# Fitting a minibinder to a FeoA-like domain

Our target is a ferrous iron transporter FeoA-like domain-containing protein from Planctomycetota, and the sequence here may be just one domain of it. The site takes in several strands, parts of helices and adjoining loops, where we place a minibinder of 91 residues.

The target sequence: MMDRTLQSSFSTTGKSQMEKTNTKTLDKIQAGTAVRIAAIEAGRGLKNRLAAMGLLADVDIRVVRNDGAGQIIISVKSSKIILGRGMSHKVFVVEI

The starting binder: EPLNYDHNGFVARFVFKDNTLYIFVDGNETPLKVDKNGKVYAQLKSGGEVEMSLRDYKYILEAFLEDTDDESVKAALRKNLAKAEAALAAQ

The two are predicted to dock like this:
Amino acid sequence: MMDRTLQSSFSTTGKSQMEKTNTKTLDKIQAGTAVRIAAIEAGRGLKNRLAAMGLLADVDIRVVRNDGAGQIIISVKSSKIILGRGMSHKVFVVEI
Amino acid sequence: EPLNYDHNGFVARFVFKDNTLYIFVDGNETPLKVDKNGKVYAQLKSGGEVEMSLRDYKYILEAFLEDTDDESVKAALRKNLAKAEAALAAQ
């Protein structure tokens, strides 16, 4: 029985719900906005490469450029990172 | 050849220091150079090179210019941008 009220009330916390519903992909974030990485939708090898560049969950970044075609430039400390369209769709963030 | 901006997994990291744009390749900060023909490249210590388009080189420099308040760094960035724009116009 998939729609029992007990299950829905059992499965949620307000803070967790709000954080998940506020998640966007990086390509949708306007320039000038600070965000925190929530998740990266990638296999282990790609995640390891991104982590070596400082891109992993709970890291704060700022969007510097968004050209509207999904190519994004972000600022992490003193460096800038270009993410192509495919990559920016895979980075999930929360505005902070 | 320009950096491959394929759909899957393209990502590149840059820093601007010493009036020069550096790209991280193979765990190293490597300076980007612009030759007389407008080719933008970084010479690898392992041999070979990484090339990027003038358009992308300009794009990342513009991002640094928007993000800095240091006037001497701004002047250096504008100088590099002027060179890139002149090279684009000559093509």
């Amino acid at each position: 029985m998939m729609d029992r009220t007990l299950q829905s009330s059992f499965s949620t916390t307000g803070k967790s719900q709000m954080e998940k519903t506020n998640t966007k992909t990086l390509d949708k974030i306007q320039a000038g906005t600070a965000v925190r990485i929530a998740a990266i939708e990638a296999g282990r090898g790609l995640k390891n490469r991104l982590a070596a560049m400082g891109l992993l969950a709970d890291v704060d970044i700022r969007v510097v450029r968004n050209d509207g075609a999904g190519q994004i430039i972000i600022s992490v400390k003193s460096s800038k990172i270009i993410l192509g369209r495919g990559m920016s769709h895979k980075v999930f963030v929360v505005e902070i | 050849e320009p950096l491959n901006y394929d759909h899957n997994g393209f990502v590149a990291r840059f820093v601007f220091k010493d009036n020069t744009l550096y790209i991280f390749v193979d765990g190293n900060e490597t300076p980007l150079k612009v030759d007389k023909n407008g080719k933008v490249y970084a010479q690898l210590k392992s041999g070979g090179e990484v090339e990027m388009s003038l358009r992308d080189y300009k794009y990342i420099l513009e991002a640094f210019l928007e993000d800095t308040d240091d006037e001497s760094v701004k002047a250096a960035l504008r100088k590099n941008l002027a060179k890139a724009e002149a090279a684009l116009a000559a093509q």

Nothing here is measured in the laboratory: every structure and every effect on binding is a computational prediction. A script picks the edits, always in the binder, and we compare each mutant with the best design so far, which we call the baseline.

## 1. Positions 8 and 13

We begin with proline in place of Asn8 and lysine in place of Arg13. Predicted binding is stronger, so both edits enter the baseline.

Asn8, in a loop, only grazes target Lys90, whereas Pro8 makes a backbone hydrogen bond with target Met87. Proline's ring may hold the loop in a useful shape. On the binder's first strand, Lys13 keeps arginine's contacts with target Ser79 and Ile81 and adds Met53. We cannot divide the credit between them.

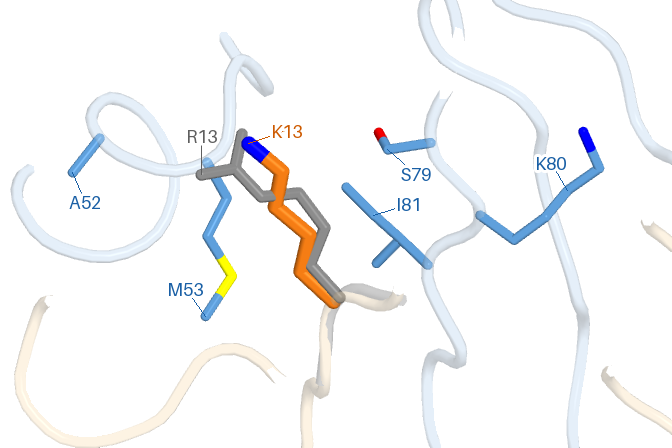
Lysine in place of Arg13 near target Met53, Ser79 and Ile81, with the old side chain gray, the new one orange and target residues blue. The close-ups each come from a single predicted structure, whose polar contacts are dashed; the text follows the consensus of the predictions, so the two can differ.

## 2. Positions 13 and 66

Now take tryptophan in place of Lys13 and glutamine in place of Glu66. This mutant scores far below the baseline.

Tryptophan still meets target Met53 and Ile81 but loses Ser79. On the binder's helix, neutral glutamine gives up the salt bridge to target Arg65, and binder Glu62 loses its own bridge to that arginine. Weaker charge pairing is a plausible cause, though the bulky ring may contribute.

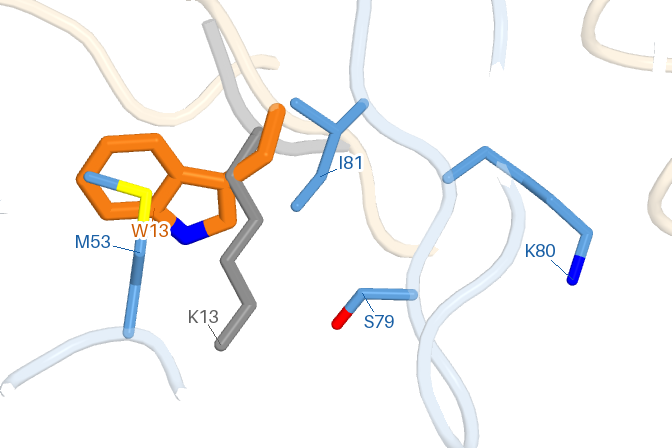
Tryptophan in place of Lys13, with target Met53, Ser79 and Ile81.

## 3. Positions 10 and 13

With glutamate in place of Phe10 and arginine in place of Lys13, predicted binding is about the same, and the baseline stands.

Glu10, in the loop, keeps the backbone hydrogen bond to target Gly84 but loses the ring's packing against Ile82 and Gly84. Arg13 retains lysine's partners and hydrogen-bonds to target Ser79. Either gains offset losses, or the backbone at position 10 matters more than its ring.

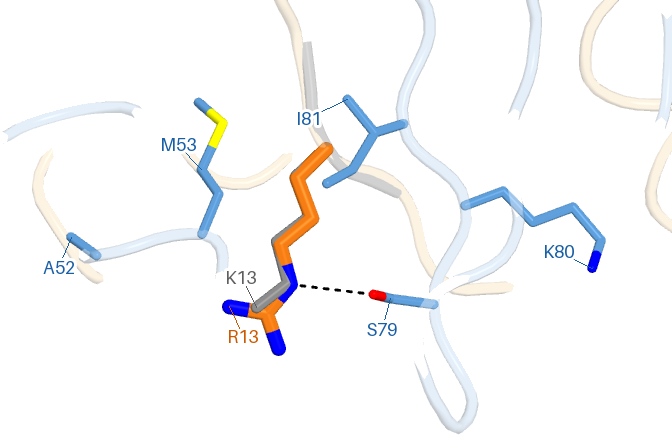
Arginine in place of Lys13, with target Met53, Ser79 and Ile81.

## 4. Positions 60 and 64

On the helix, we have leucine in place of Ile60 and methionine in place of Phe64. The mutant is expected to be a stronger binder and becomes the baseline.

Isoleucine rests against target Ile82, while leucine reaches Ile73 as well. Leucine branches farther from the backbone, which generally suits a helix and may help it span these hydrophobic side chains. Met64 lies along target Lys80, as phenylalanine does. The contacts point toward leucine, without isolating it.

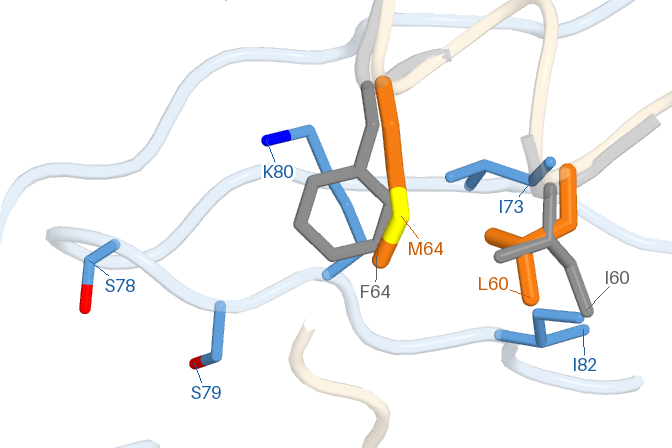
Leucine in place of Ile60 and methionine in place of Phe64, with target Ile73, Lys80 and Ile82.

## 5. Positions 11 and 63

Next come isoleucine in place of Val11 and leucine in place of Ala63. The mutant scores level with the baseline, and we keep neither edit.

On the strand, Ile11 holds on to target Met53 and trades Leu50 for Ile81, Leu83 and Met87. On the helix, Leu63 adds target Val64 to Ile73. Meanwhile, binder Asp56 and Tyr59 lose hydrogen bonds to the target. Slightly larger hydrophobic groups seem to fit, with no net benefit.

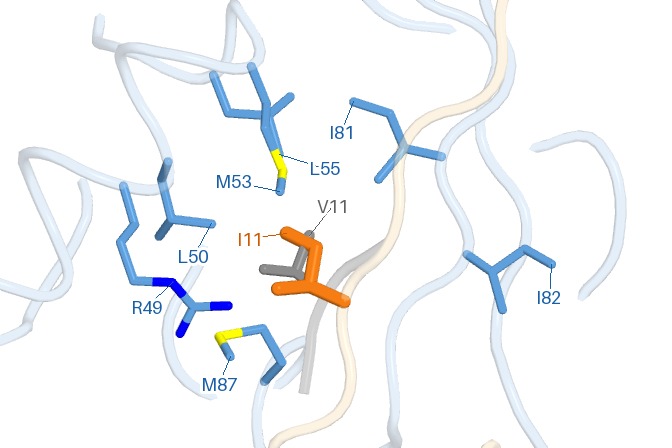
Isoleucine in place of Val11, with target Leu50, Met53, Ile81 and Met87.

## 6. Positions 14 and 60

Consider leucine in place of Phe14, together with glutamine in place of Leu60. By the model, this mutant is far less likely to bind.

Yet both positions keep their partners. Leu14, on the strand, has the same backbone hydrogen bond to target Lys80 and contact with Ile82, and Gln60 still meets Ile73 and Ile82. These contacts don't explain the drop. Perhaps a smaller side chain and a polar amide cover those isoleucines poorly.

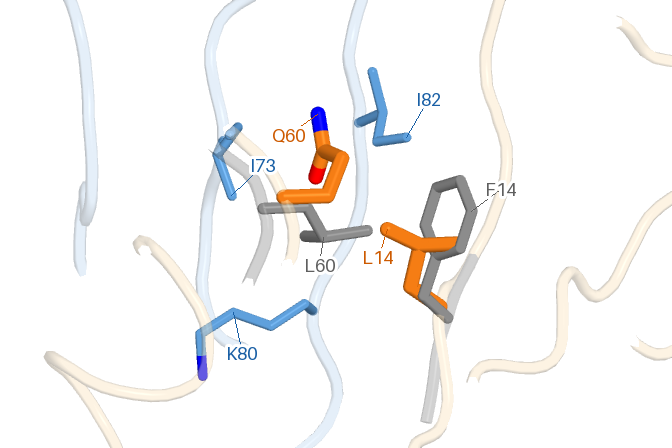
Leucine in place of Phe14 and glutamine in place of Leu60, with target Ile73, Lys80 and Ile82.

## 7. Positions 8 and 14

Here we have leucine in place of Pro8 and methionine in place of Phe14. Predicted binding is much weaker.

Leu8 loses the backbone hydrogen bond to target Met87 and only brushes that region. Met14 preserves phenylalanine's contacts and also leans on target Lys80. Both edits exchange a ring for a flexible chain, so either a looser loop or a poorer fit at 14 could be responsible.

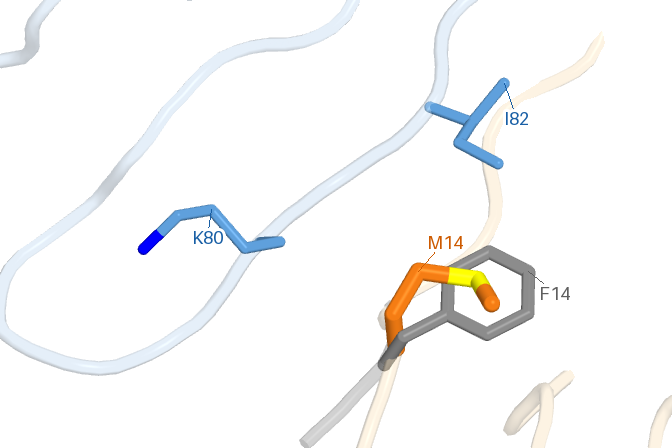
Methionine in place of Phe14, with target Lys80 and Ile82.

## 8. Positions 60 and 66

Isoleucine in place of Leu60, along with alanine in place of Glu66, gives a mutant that scores below the baseline.

Ile60 keeps target Ile82 but lets go of Ile73. Alanine cannot replace glutamate's salt bridge to target Arg65, and binder Glu62 again loses its bridge too. Packing and charge pairing recede together, and either could account for the result.

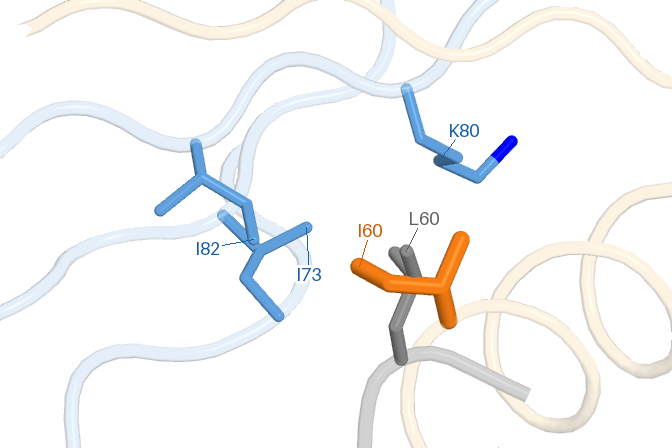
Isoleucine in place of Leu60, with target Ile73 and Ile82.

## 9. Position 12

This mutant carries just leucine in place of Ala12, and it is expected to be a weaker binder.

The strand's backbone hydrogen bond to target Ile82 survives, and leucine adds packing against that residue. But binder Leu60 loses target Ile73, and binder Asp67 loses its hydrogen bond to target Ser75. We can infer that the extra bulk nudges the helix out of position.

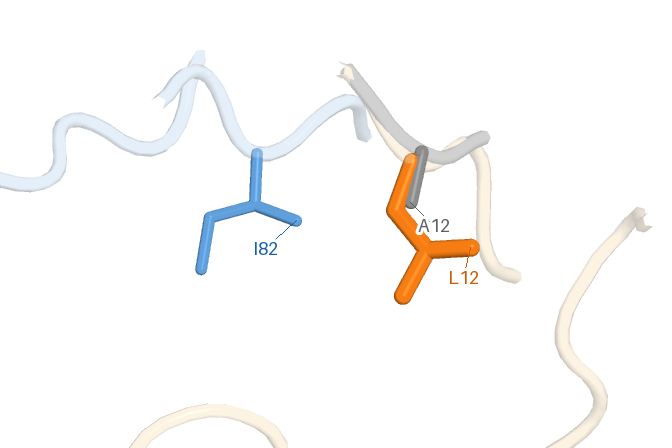
Leucine in place of Ala12, with target Ile82.

## 10. Position 14

With aspartate in place of Phe14, the mutant scores far below the baseline.

Phenylalanine covers target Ile82 while its backbone pairs with Lys80. For the aspartate mutant, the model cannot place the binder reliably, so we have no new contacts to read. Burying a short, charged group where a hydrophobic ring belongs is probably costly.

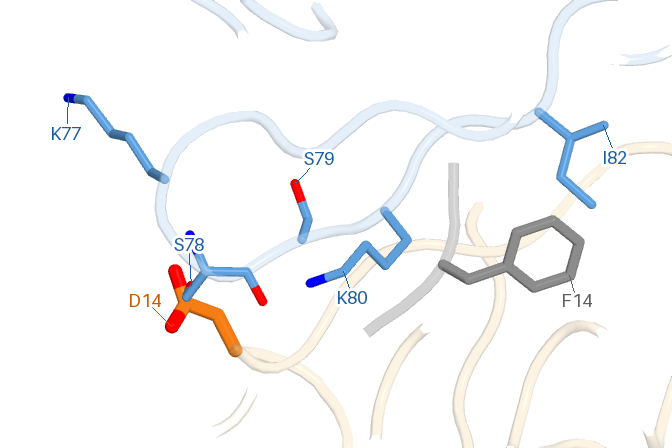
Aspartate in place of Phe14, laid onto the baseline's pose, with target Lys80 and Ile82.

## 11. Positions 52 and 59

Now we have tyrosine in place of Met52 and valine in place of Tyr59. The model makes this mutant much less likely to bind.

Position 52, on another strand, stays at the fringe of the interface. On the helix, Tyr59 lies against target Arg65 and Ile73 and hydrogen-bonds to the target's Asp67, whereas valine scarcely reaches the surface. It offers arginine no polar partner, which may explain the loss, although Tyr52 could also disturb the binder.

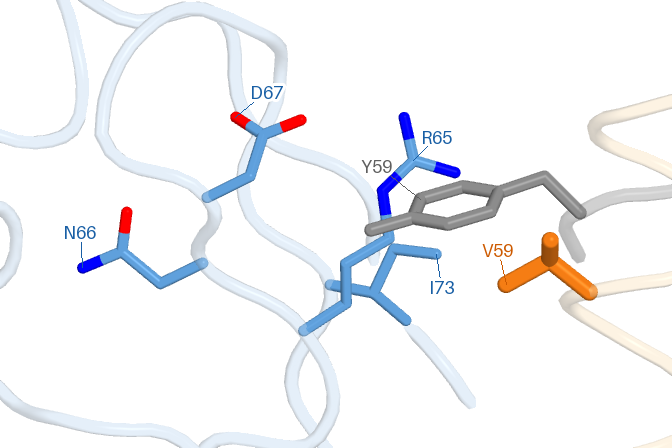
Valine in place of Tyr59, with target Arg65, Asp67 and Ile73.

## 12. Positions 5 and 14

Take threonine in place of Tyr5 and tyrosine in place of Phe14. Predicted binding comes out far weaker.

In the loop, Tyr5 rests on target Gln71 and Ile82, while threonine merely skims Gln71. Tyr14 keeps phenylalanine's contacts with target Lys80 and Ile82. Its added hydroxyl may be unwelcome in hydrophobic surroundings, but this pair cannot separate that from the lost loop packing.

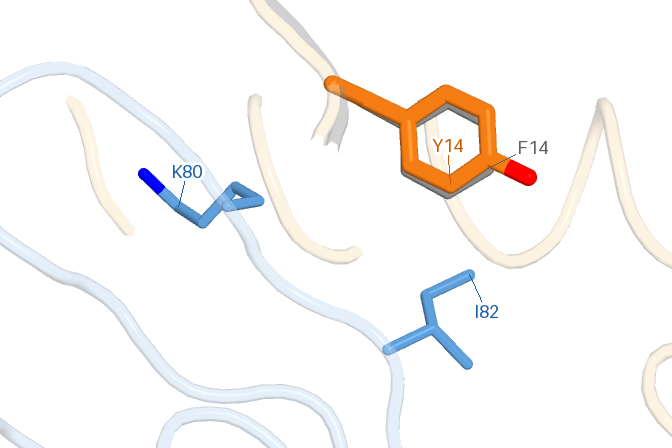
Tyrosine in place of Phe14, with target Lys80 and Ile82.

## 13. Positions 11 and 24

Proline in place of Val11, paired with leucine in place of Phe24, scores well below the baseline, by a large margin.

No trustworthy binding arrangement emerges. Val11 normally nestles against target Leu50 and Met53, and proline, lacking a backbone amide hydrogen, probably distorts its strand. Phe24, on the second strand, has no lasting target contact, but shrinking it could unsettle the fold.

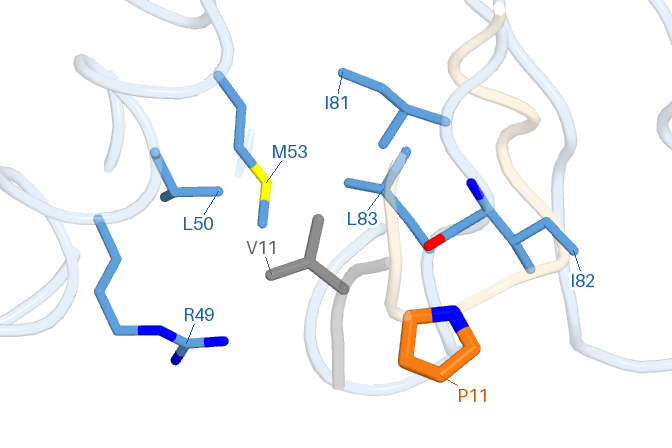
Proline in place of Val11, laid onto the baseline's pose, with target Leu50, Met53 and Ile82.

## 14. Positions 12 and 13

With glycine in place of Ala12 and glutamate in place of Lys13, we expect a much weaker binder.

Gly12 retains the backbone hydrogen bond to target Ile82. Glu13 hydrogen-bonds to target Ser79 and touches Ile81, but loses Met53. Glycine may loosen the strand, and glutamate reverses the charge while shortening the reach. Either could matter.

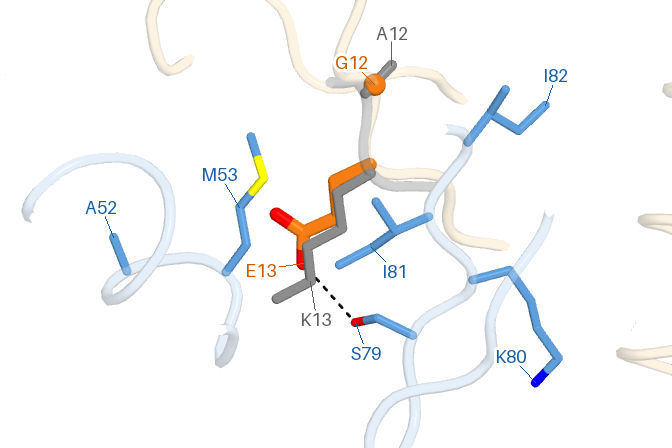
Glycine in place of Ala12 and glutamate in place of Lys13, with target Met53, Ser79, Ile81 and Ile82.

## 15. Positions 14 and 59

Next is tryptophan in place of Phe14, with histidine in place of Tyr59. The mutant is less likely to bind, by the model.

Trp14 adds contact with target Ile81, but neighbouring binder Lys13 loses target Met53, perhaps through crowding. His59 hydrogen-bonds to target Arg65 while giving up the target's Ile73 and Asp67. Neither edit can be singled out.

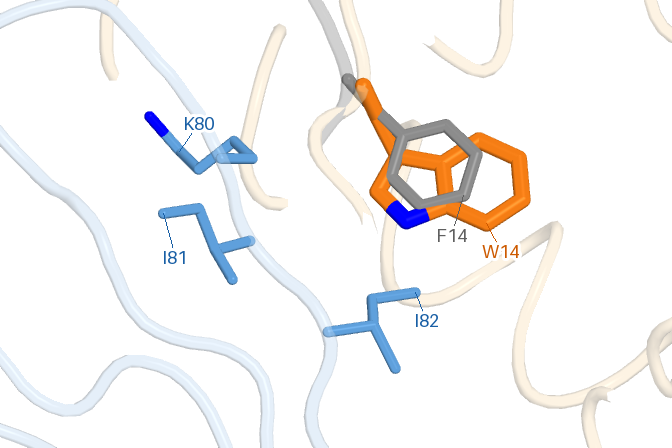
Tryptophan in place of Phe14, with target Lys80, Ile81 and Ile82.

## 16. Position 59

Here the only edit is aspartate in place of Tyr59. It scores above the baseline, and we carry it forward.

Aspartate gives up the target's Ile73 and Asp67 but forms a salt bridge with Arg65. Elsewhere, binder Tyr5 and Pro8 gain hydrogen bonds to target Gln71 and Gly86, respectively. Charge pairing appears to outweigh the ring's packing, and neither valine nor histidine supplies a negative charge.

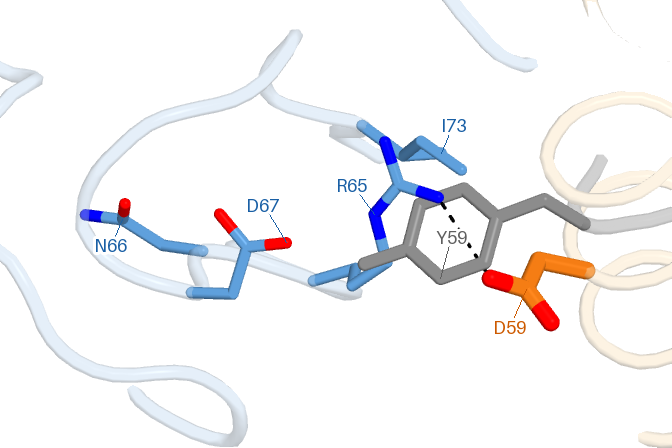
Aspartate in place of Tyr59, with target Arg65, Asp67 and Ile73.

## 17. Positions 5 and 64

Alanine in place of Tyr5 and phenylalanine in place of Met64 leave predicted binding essentially unchanged, so the baseline stays.

Ala5 keeps the backbone hydrogen bond to target Gln71 but sheds the ring's packing. Phe64 lies against target Lys80 and adds Ser79. Unless the effects cancel, neither position seems very demanding.

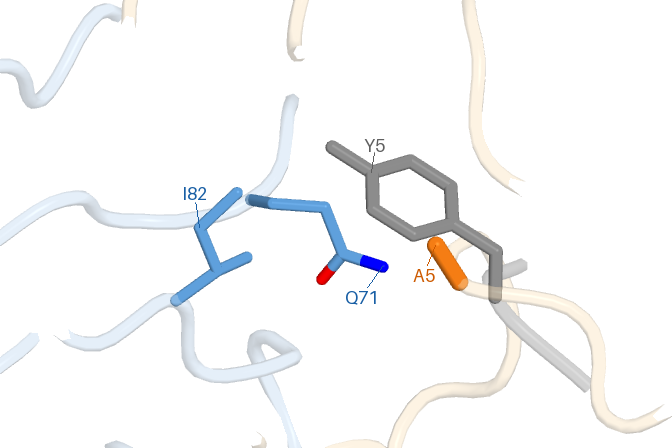
Alanine in place of Tyr5, with target Gln71 and Ile82.

## 18. Positions 5 and 56

Now alanine in place of Tyr5 comes with threonine in place of Asp56. The mutant scores about even with the baseline and is not adopted.

Ala5 makes only glancing contact here. On the helix, Thr56 exchanges a salt bridge with target Arg65 for a hydrogen bond to Gln71. Binder Asp59 may be enough to satisfy the arginine.

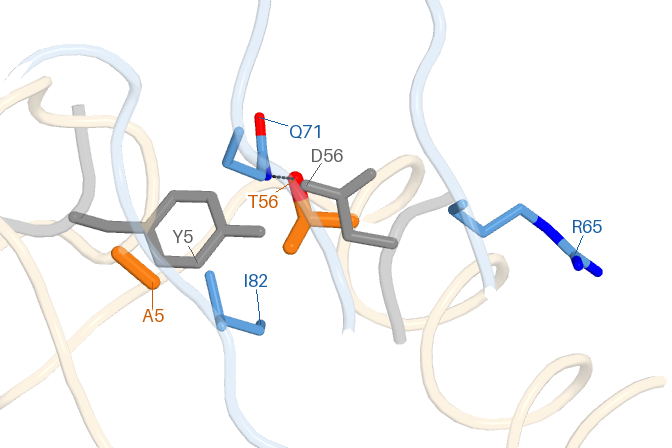
Alanine in place of Tyr5 and threonine in place of Asp56, with target Arg65, Gln71 and Ile82.

## The design as a whole

The best design is mutant 16, carrying Pro8, Lys13, Asp59, Leu60 and Met64. It is expected to be a far stronger binder than the start, and its interface is predicted with confidence.

Its sequence: EPLNYDHPGFVAKFVFKDNTLYIFVDGNETPLKVDKNGKVYAQLKSGGEVEMSLRDYKDLLEAMLEDTDDESVKAALRKNLAKAEAALAAQ

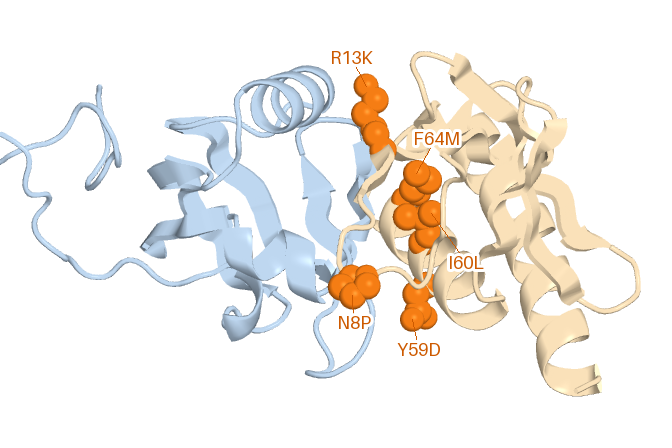
The final complex, with the target pale blue, the binder pale orange and side chains that differ from the start as orange spheres.

## What this target wants from a binder

The predictions favor a loop and strand whose backbone, at binder positions 10, 12 and 14, pairs with target Gly84, Ile82 and Lys80. They favor phenylalanine at 14, small alanine at 12, valine or isoleucine at 11 against target Met53, and lysine or arginine at 13. Proline at 8 appears to suit the loop, while positions 5 and 10 seem more forgiving.

On the helix, they favor acidic partners for the target's basic residues, with binder Asp59 meeting Arg65 and binder Asp67 meeting Lys80. Leucine is the preferred choice at 60, and methionine or phenylalanine can serve at 64, both positions ending up against target Lys80.

The clearest things to avoid are aspartate at 14 and bulk at 12, each tested alone. Paired edits also caution against other replacements for Phe14, proline or glycine in the strand, tryptophan or glutamate at 13, glutamine at 60, valine at 59 and removing the charge at 66.